Designing a helical minibinder for a bacterial UPF0237 protein

A protein face built from β-strands is a chemically mixed place to bind. On the bacterial UPF0237 protein JHK64_04720, greasy side chains lie among threonines and serines, with charged residues in the surrounding loops and helices. A binder has to cover that surface while paying for the water it strips from polar groups. Every structure and effect described here was computed rather than measured.

The target sequence: MKAIVTVIGKDRTGIVAKVATKIADLNLNIDDISQTVLDDFFTMMMVVSSSKQMDFALLRQELSDYGKEINVSIKIQSTTIFESMHHL

The 82-residue starting binder: SSANKKPKSELISIATKILQADSAGEIDRVIDENLSDEQARILRRALRRLAARYRSERSEARRAVRIFRDLVRAMARHFLAN

The two are predicted to dock like this:
Amino acid sequence: MKAIVTVIGKDRTGIVAKVATKIADLNLNIDDISQTVLDDFFTMMMVVSSSKQMDFALLRQELSDYGKEINVSIKIQSTTIFESMHHL
Amino acid sequence: SSANKKPKSELISIATKILQADSAGEIDRVIDENLSDEQARILRRALRRLAARYRSERSEARRAVRIFRDLVRAMARHFLAN
Repeated sequence: MKAIVTVIGKDRTGIVAKVATKIADLNLNIDDISQTVLDDFFTMMMVVSSSKQMDFALLRQELSDYGKEINVSIKIQSTTIFESMHHL
Repeated sequence: SSANKKPKSELISIATKILQADSAGEIDRVIDENLSDEQARILRRALRRLAARYRSERSEARRAVRIFRDLVRAMARHFLAN
């Protein structure tokens, strides 16, 4: 199963390493990382995967709480939100 | 149009809400609640163009990441004040 983890923050020092470590602790693989920087803000989007079913409510809570701890916004999202985007 | 410019902080807030939405419906609401009618038309047109651009990408997750990456860049081009 695959999902997207988005990280948005002002200071990216060490954030990639910290988030990647947290994702590994949650037993997820990182399959892809993409970043875009806007002035002194960055967005980072990661494709994550697991061979097991994902508990999105638990993962969302864990990642959101961790984001608050390290002063970034972190959210996990289903890939299915994009299946209908071409109909917008 | 340069007439549709926004302060950086407002643009980042809108982009965050879009990037972290849980559904297409939520994206529609963010657009309607935070953008003028003209800005909403520009952004929805950009979304349609990006969806078409990445239609051949077989990975749903990679397609989504590419669309959002390019959408953030498009928002900056169209709406970021100097």

The binder met the target mainly through its first and fourth helices. A script chose the edits, and each candidate was compared with the parent sequence, the best design up to that point. Target residues are labelled as such, and all others belong to the binder.

The complex with K8→H/A21→Q/R66→F was predicted to be looser than with the parent sequence. In the first helix, K8 had formed salt bridges with target D39 and D40, whereas histidine, usually uncharged, reached only target D39. Q21 kept its backbone hydrogen bond, but F66 lost the salt bridge to target D32, and the binder shifted. Lost charge pairing may explain the setback.

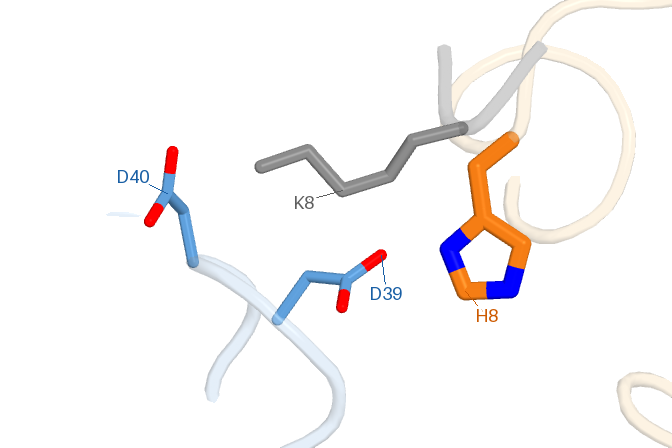
K8→H beside target D39 and D40, with the old side chain gray, the new one orange and target residues blue. Only one of the repeated predictions is pictured each time, with dashes for its possible hydrogen bonds; some don't hold up in repeat predictions, and the text doesn't count them.

For A21→I/D28→G/A51→S, the predicted verdict was strongly unfavorable. In the loop after the first helix, I21 lost alanine's backbone hydrogen bond to target Q77, while G28 gave up contact with target L88. S51 gained a hydrogen bond to target H86, but the binder moved and the edits were dropped.

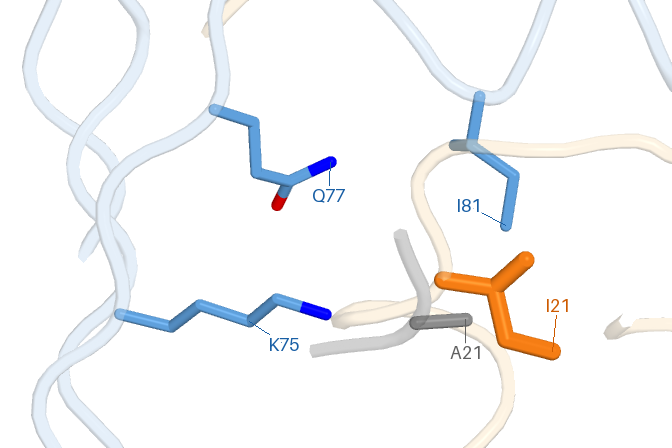
A21→I near target K75, Q77 and I81.

Next came I12→Y/M75→L, which tended to worsen modelled binding. Like isoleucine, Y12 lay against target L38 and F41, and it added hydrogen bonds to target D39 and the target L38 backbone. Position 75 had no steady contact either way. The binder shifted and K8 lost target D40, but the new tyrosine contacts themselves did not explain the decline.

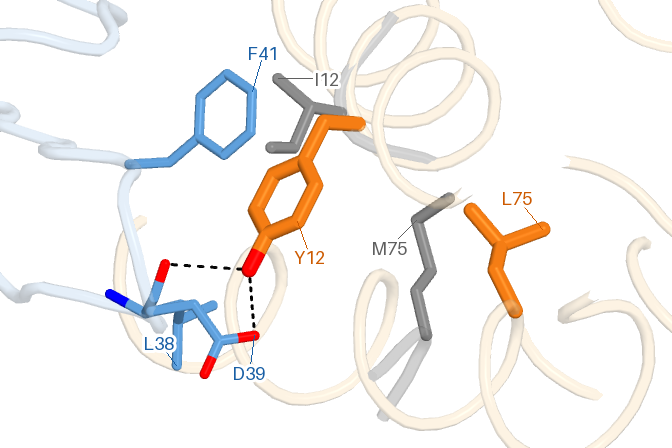
I12→Y and M75→L, shown with target L38, D39 and F41.

In this binder, S2→E/S9→E/I12→Y boosted predicted binding. E2 made no steady contact, but E9 formed a salt bridge with target K10 where serine had been idle. Y12 again met target F41 and the target L38 backbone. Tyrosine had now appeared in both a loss and a gain, so its neighbors apparently mattered. This candidate became the parent sequence.

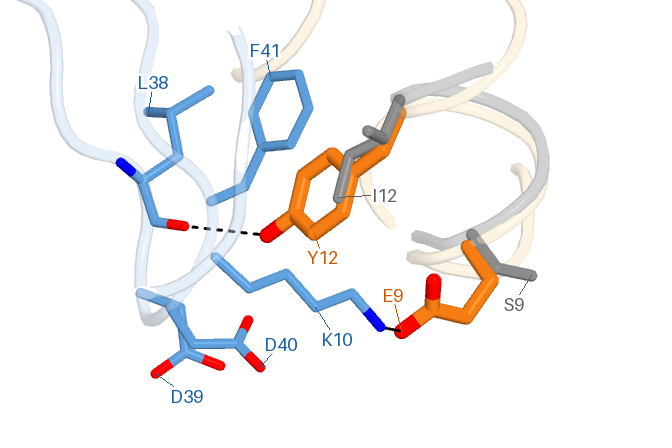
I12→Y and S9→E among target K10, L38, D39, D40 and F41.

The complex bearing L19→A/L47→F/R73→Q was expected to be much looser. Near the end of the first helix, L19 had rested on target I8 and T43, which alanine could not reach. F47 kept leucine's partners, and Q73 gained a hydrogen bond to target T36. Lost nonpolar cover over the strands was a plausible cause.

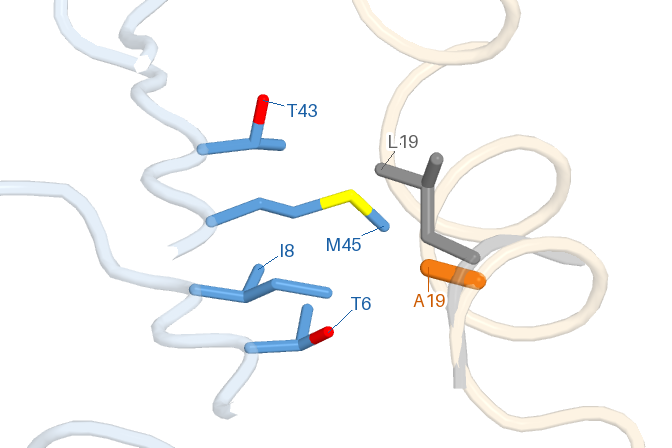
L19→A over target T6, I8, T43 and M45.

The computed verdict on T16→F/A21→Y/R73→Y was strongly unfavorable. F16 touched target I8, as threonine had, while Y21 lost the backbone bond to target Q77 and Y73 found no steady partner. The binder shifted and L19 left target I8 and T43, suggesting that the added rings fitted poorly.

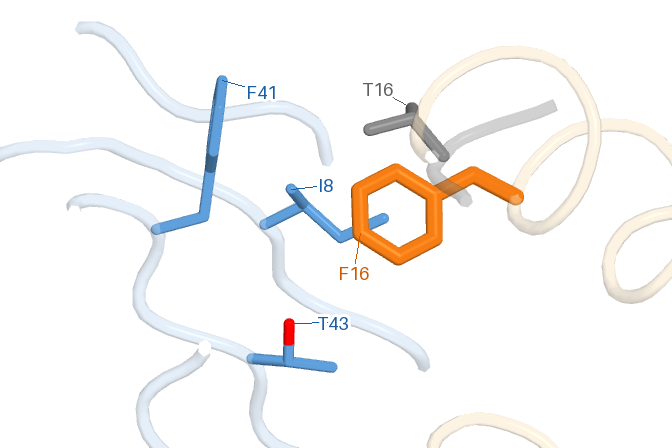
T16→F beside target I8, F41 and T43.

A15→E/E60→P tended to worsen predicted binding greatly. A15 had sat against target F41, a nonpolar contact that glutamate did not keep. At the start of the fourth helix, proline removed E60's hydrogen bond to target T79, along with its awkward closeness to the like-charged target E83.

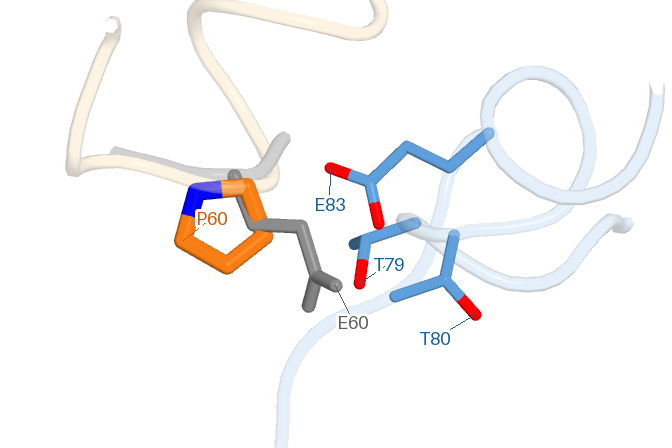
E60→P near target T79, T80 and E83.

Y12→I/E60→P reduced modelled binding. Isoleucine touched target L38 and F41 but had no hydroxyl to bond to the backbone, and P60 again only grazed target T79. The milder loss hinted that A15→E had been costlier than Y12→I, though proline was never tested alone.

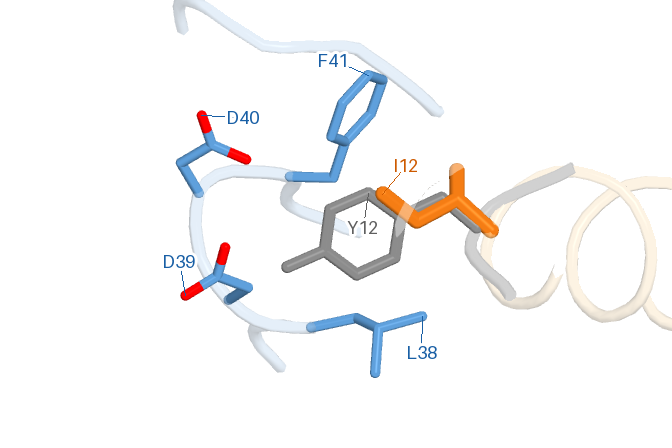
Y12→I beside target L38, D39, D40 and F41.

With Q20→L/S59→D, the complex was predicted to be tighter. Q20 had hydrogen-bonded to target T6 and S73. Leucine gave up those bonds and lay against target T6, I8 and K75, keeping the backbone bond to the last. In the loop before the fourth helix, D59 added a salt bridge to target K2. Leucine may have been cheaper to bury than an amide, though either edit could have supplied the gain. Both entered the parent sequence.

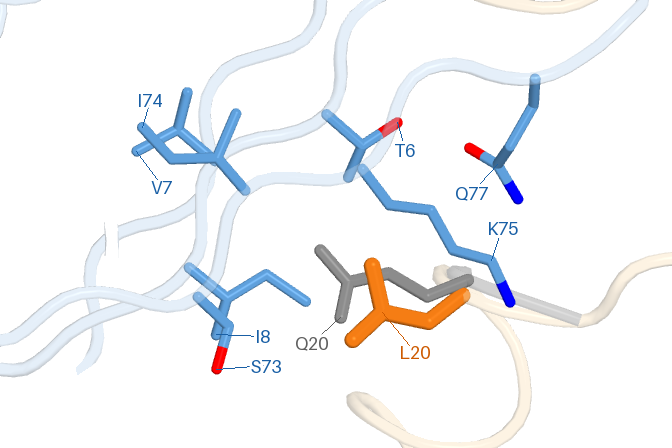
Q20→L over target T6, I8, S73, K75 and Q77.

For S13→G/F68→K/A76→G, the predicted verdict was favorable. In the fourth helix, K68 kept phenylalanine's contacts with target M45 and F82 and added hydrogen bonds to target T6 and Q77. Lysine's greasy stem and polar tip seemed to suit this mixed patch. G13 had no steady contact, G76 eased off target L38, and Y12 gained bonds to target D39 and D40. All three edits were carried forward.

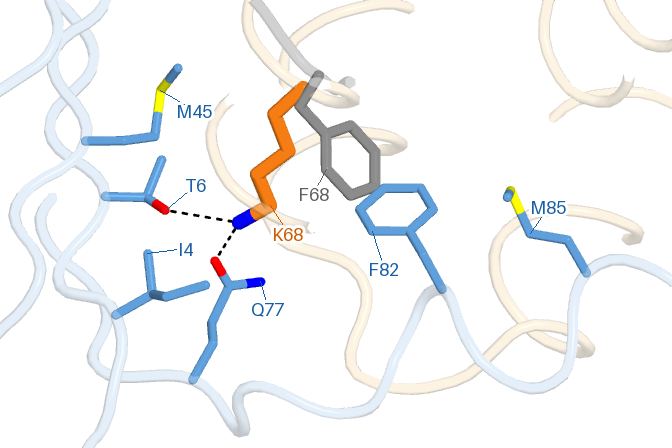
F68→K among target T6, M45, Q77 and F82.

Then came S23→V/K68→V/G76→W, which tended to weaken computed binding sharply. Short, nonpolar V68 kept target M45 but lost target F82 and lysine's hydrogen bonds. Position 23 still only brushed target I81, and W76's new contacts with target L38 and D39 apparently could not compensate.

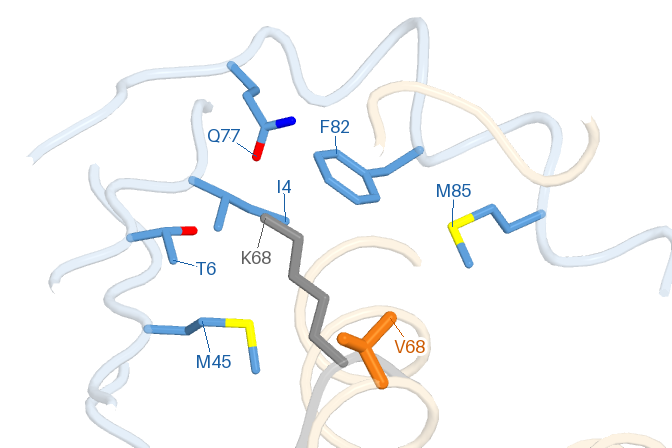
K68→V among target T6, M45, Q77 and F82.

L47→D/R73→L/G76→I greatly reduced predicted binding. In the third helix, aspartate traded leucine's contact with target M85 for a hydrogen bond to the target L88 backbone, placing a charge near greasy residues. L73 lost arginine's bond to target T36, and I76 scarcely reached target L38.

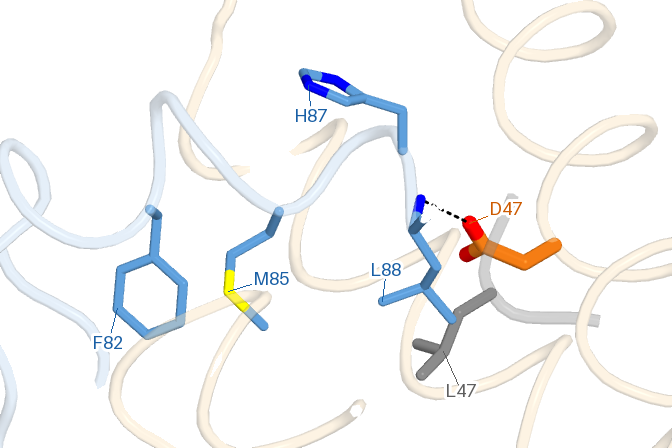
L47→D near target F82, M85, H87 and L88.

The complex carrying E9→S/Y12→I was modelled as looser. Serine lost the salt bridge to target K10, while isoleucine kept only target F41, without tyrosine's hydrogen bonds to the neighboring acidic loop. The binder shifted, consistent with these positions helping to seat the first helix.

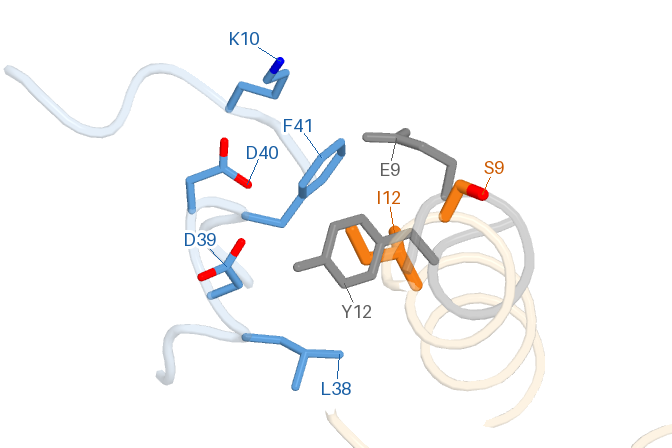
Y12→I and E9→S among target K10, L38, D39, D40 and F41.

The predicted verdict on E9→S/D59→S/R69→M was neutral. The salt bridges to target K10 and K2 disappeared, but where R69 had touched only target T36, flexible methionine also spread over target S34, Q35, T43 and M45. Either that packing offset the losses or the bridges were worth little. The parent sequence stayed.

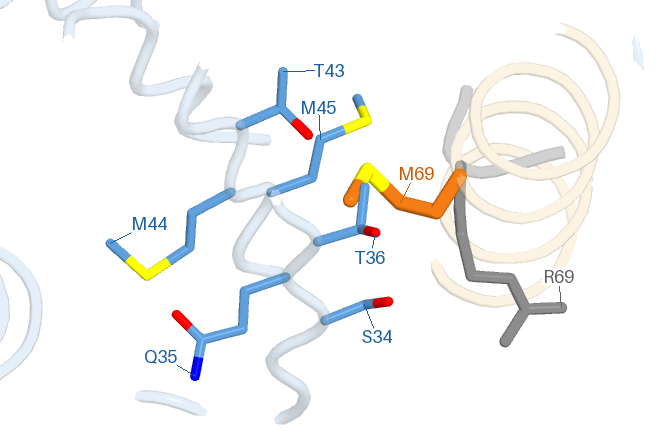
R69→M over target S34, Q35, T36, T43 and M45.

L20→W/R29→E/Q39→R tended to worsen expected binding. Positions 29 and 39 had no steady target contact before or after. Tryptophan kept leucine's packing and reached target S73, but the backbone bond to target K75 vanished, as did L19's to target Q77. The large ring may have disturbed this backbone pairing.

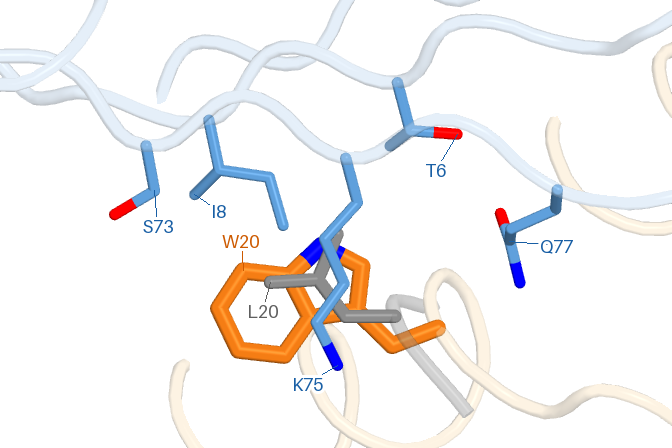
L20→W over target T6, I8, S73, K75 and Q77.

Y12→Q/D59→N/K68→Y cut predicted binding severely. Q12 kept part of tyrosine's network but lost target K10 and D39, and neutral N59 could not form the salt bridge to target K2. Y68 packed against target M45, F82 and M85 without lysine's hydrogen bonds. With polar contacts lost at each site, no single edit could be blamed.

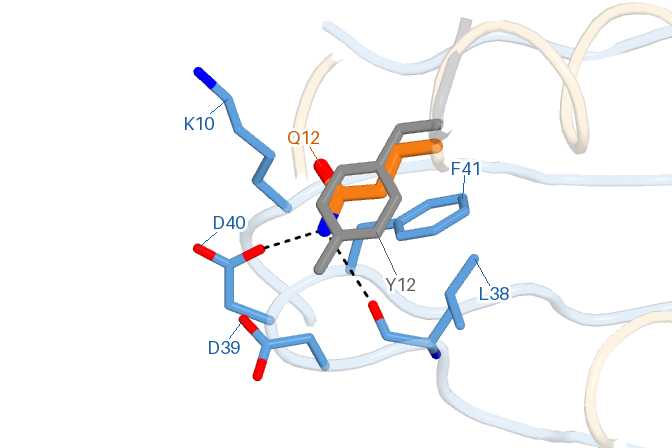
Y12→Q beside target K10, L38, D39, D40 and F41.

With A64→M/R69→F, the complex was predicted to be far looser. Both fourth-helix residues gained contacts, M64 adding target M85 and F69 spreading across the strands from target S34 to M45. Elsewhere, L19 and A21 lost their backbone bonds to target Q77, and D22 its salt bridge to target R60. The extra bulk may have levered that part of the binder away.

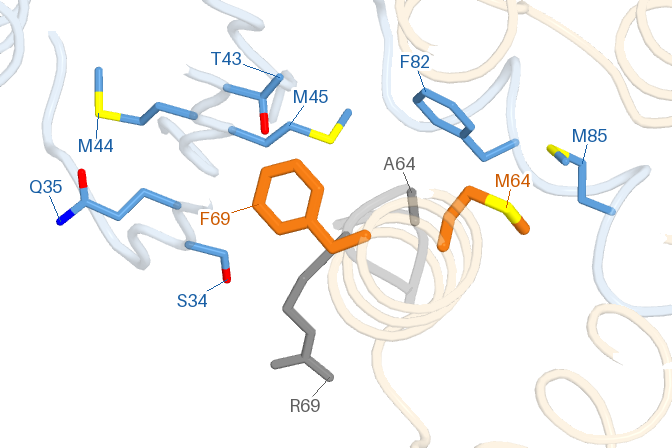
R69→F and A64→M with target S34, Q35, T43, M45, F82 and M85.

The best design carried S2→E/S9→E/I12→Y/S13→G/Q20→L/S59→D/F68→K/A76→G. It had a confidently modelled interface and was predicted to bind far better than the starting binder.

Its sequence: SEANKKPKEELYGIATKILLADSAGEIDRVIDENLSDEQARILRRALRRLAARYRSERDEARRAVRIKRDLVRAMGRHFLAN

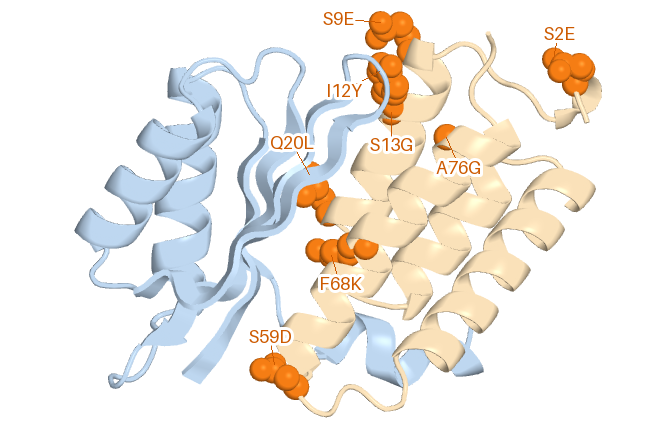
The final complex, with the target pale blue, the binder pale orange and side chains that differ from the start as orange spheres.

Edits always came in groups, so the lessons for individual positions are inferences. At the target's acidic loop, the predictions favor lysine at 8 and, alongside glutamate at 9, tyrosine at 12, whose ring covers target F41 while its hydroxyl makes hydrogen bonds. Over target I8 they favor leucines at 19 and 20, followed by a small residue at 21 and intact backbone bonds to target K75 and Q77. Position 68 appears to want a long side chain with a polar tip, spanning target M45 and F82 to reach target T6 and Q77. Acids at 22 and 59 complement the target's basic residues, although the bridges from 9 and 59 may be replaceable.

The predictions argue against acids at the nonpolar contacts made by 15 and 47, against proline at 60, and against added bulk at 21, 64 or 76 and large rings at 16, 20 or 69. They favor side chains that fit while preserving the surrounding hydrogen bonds over those that simply touch more of the target.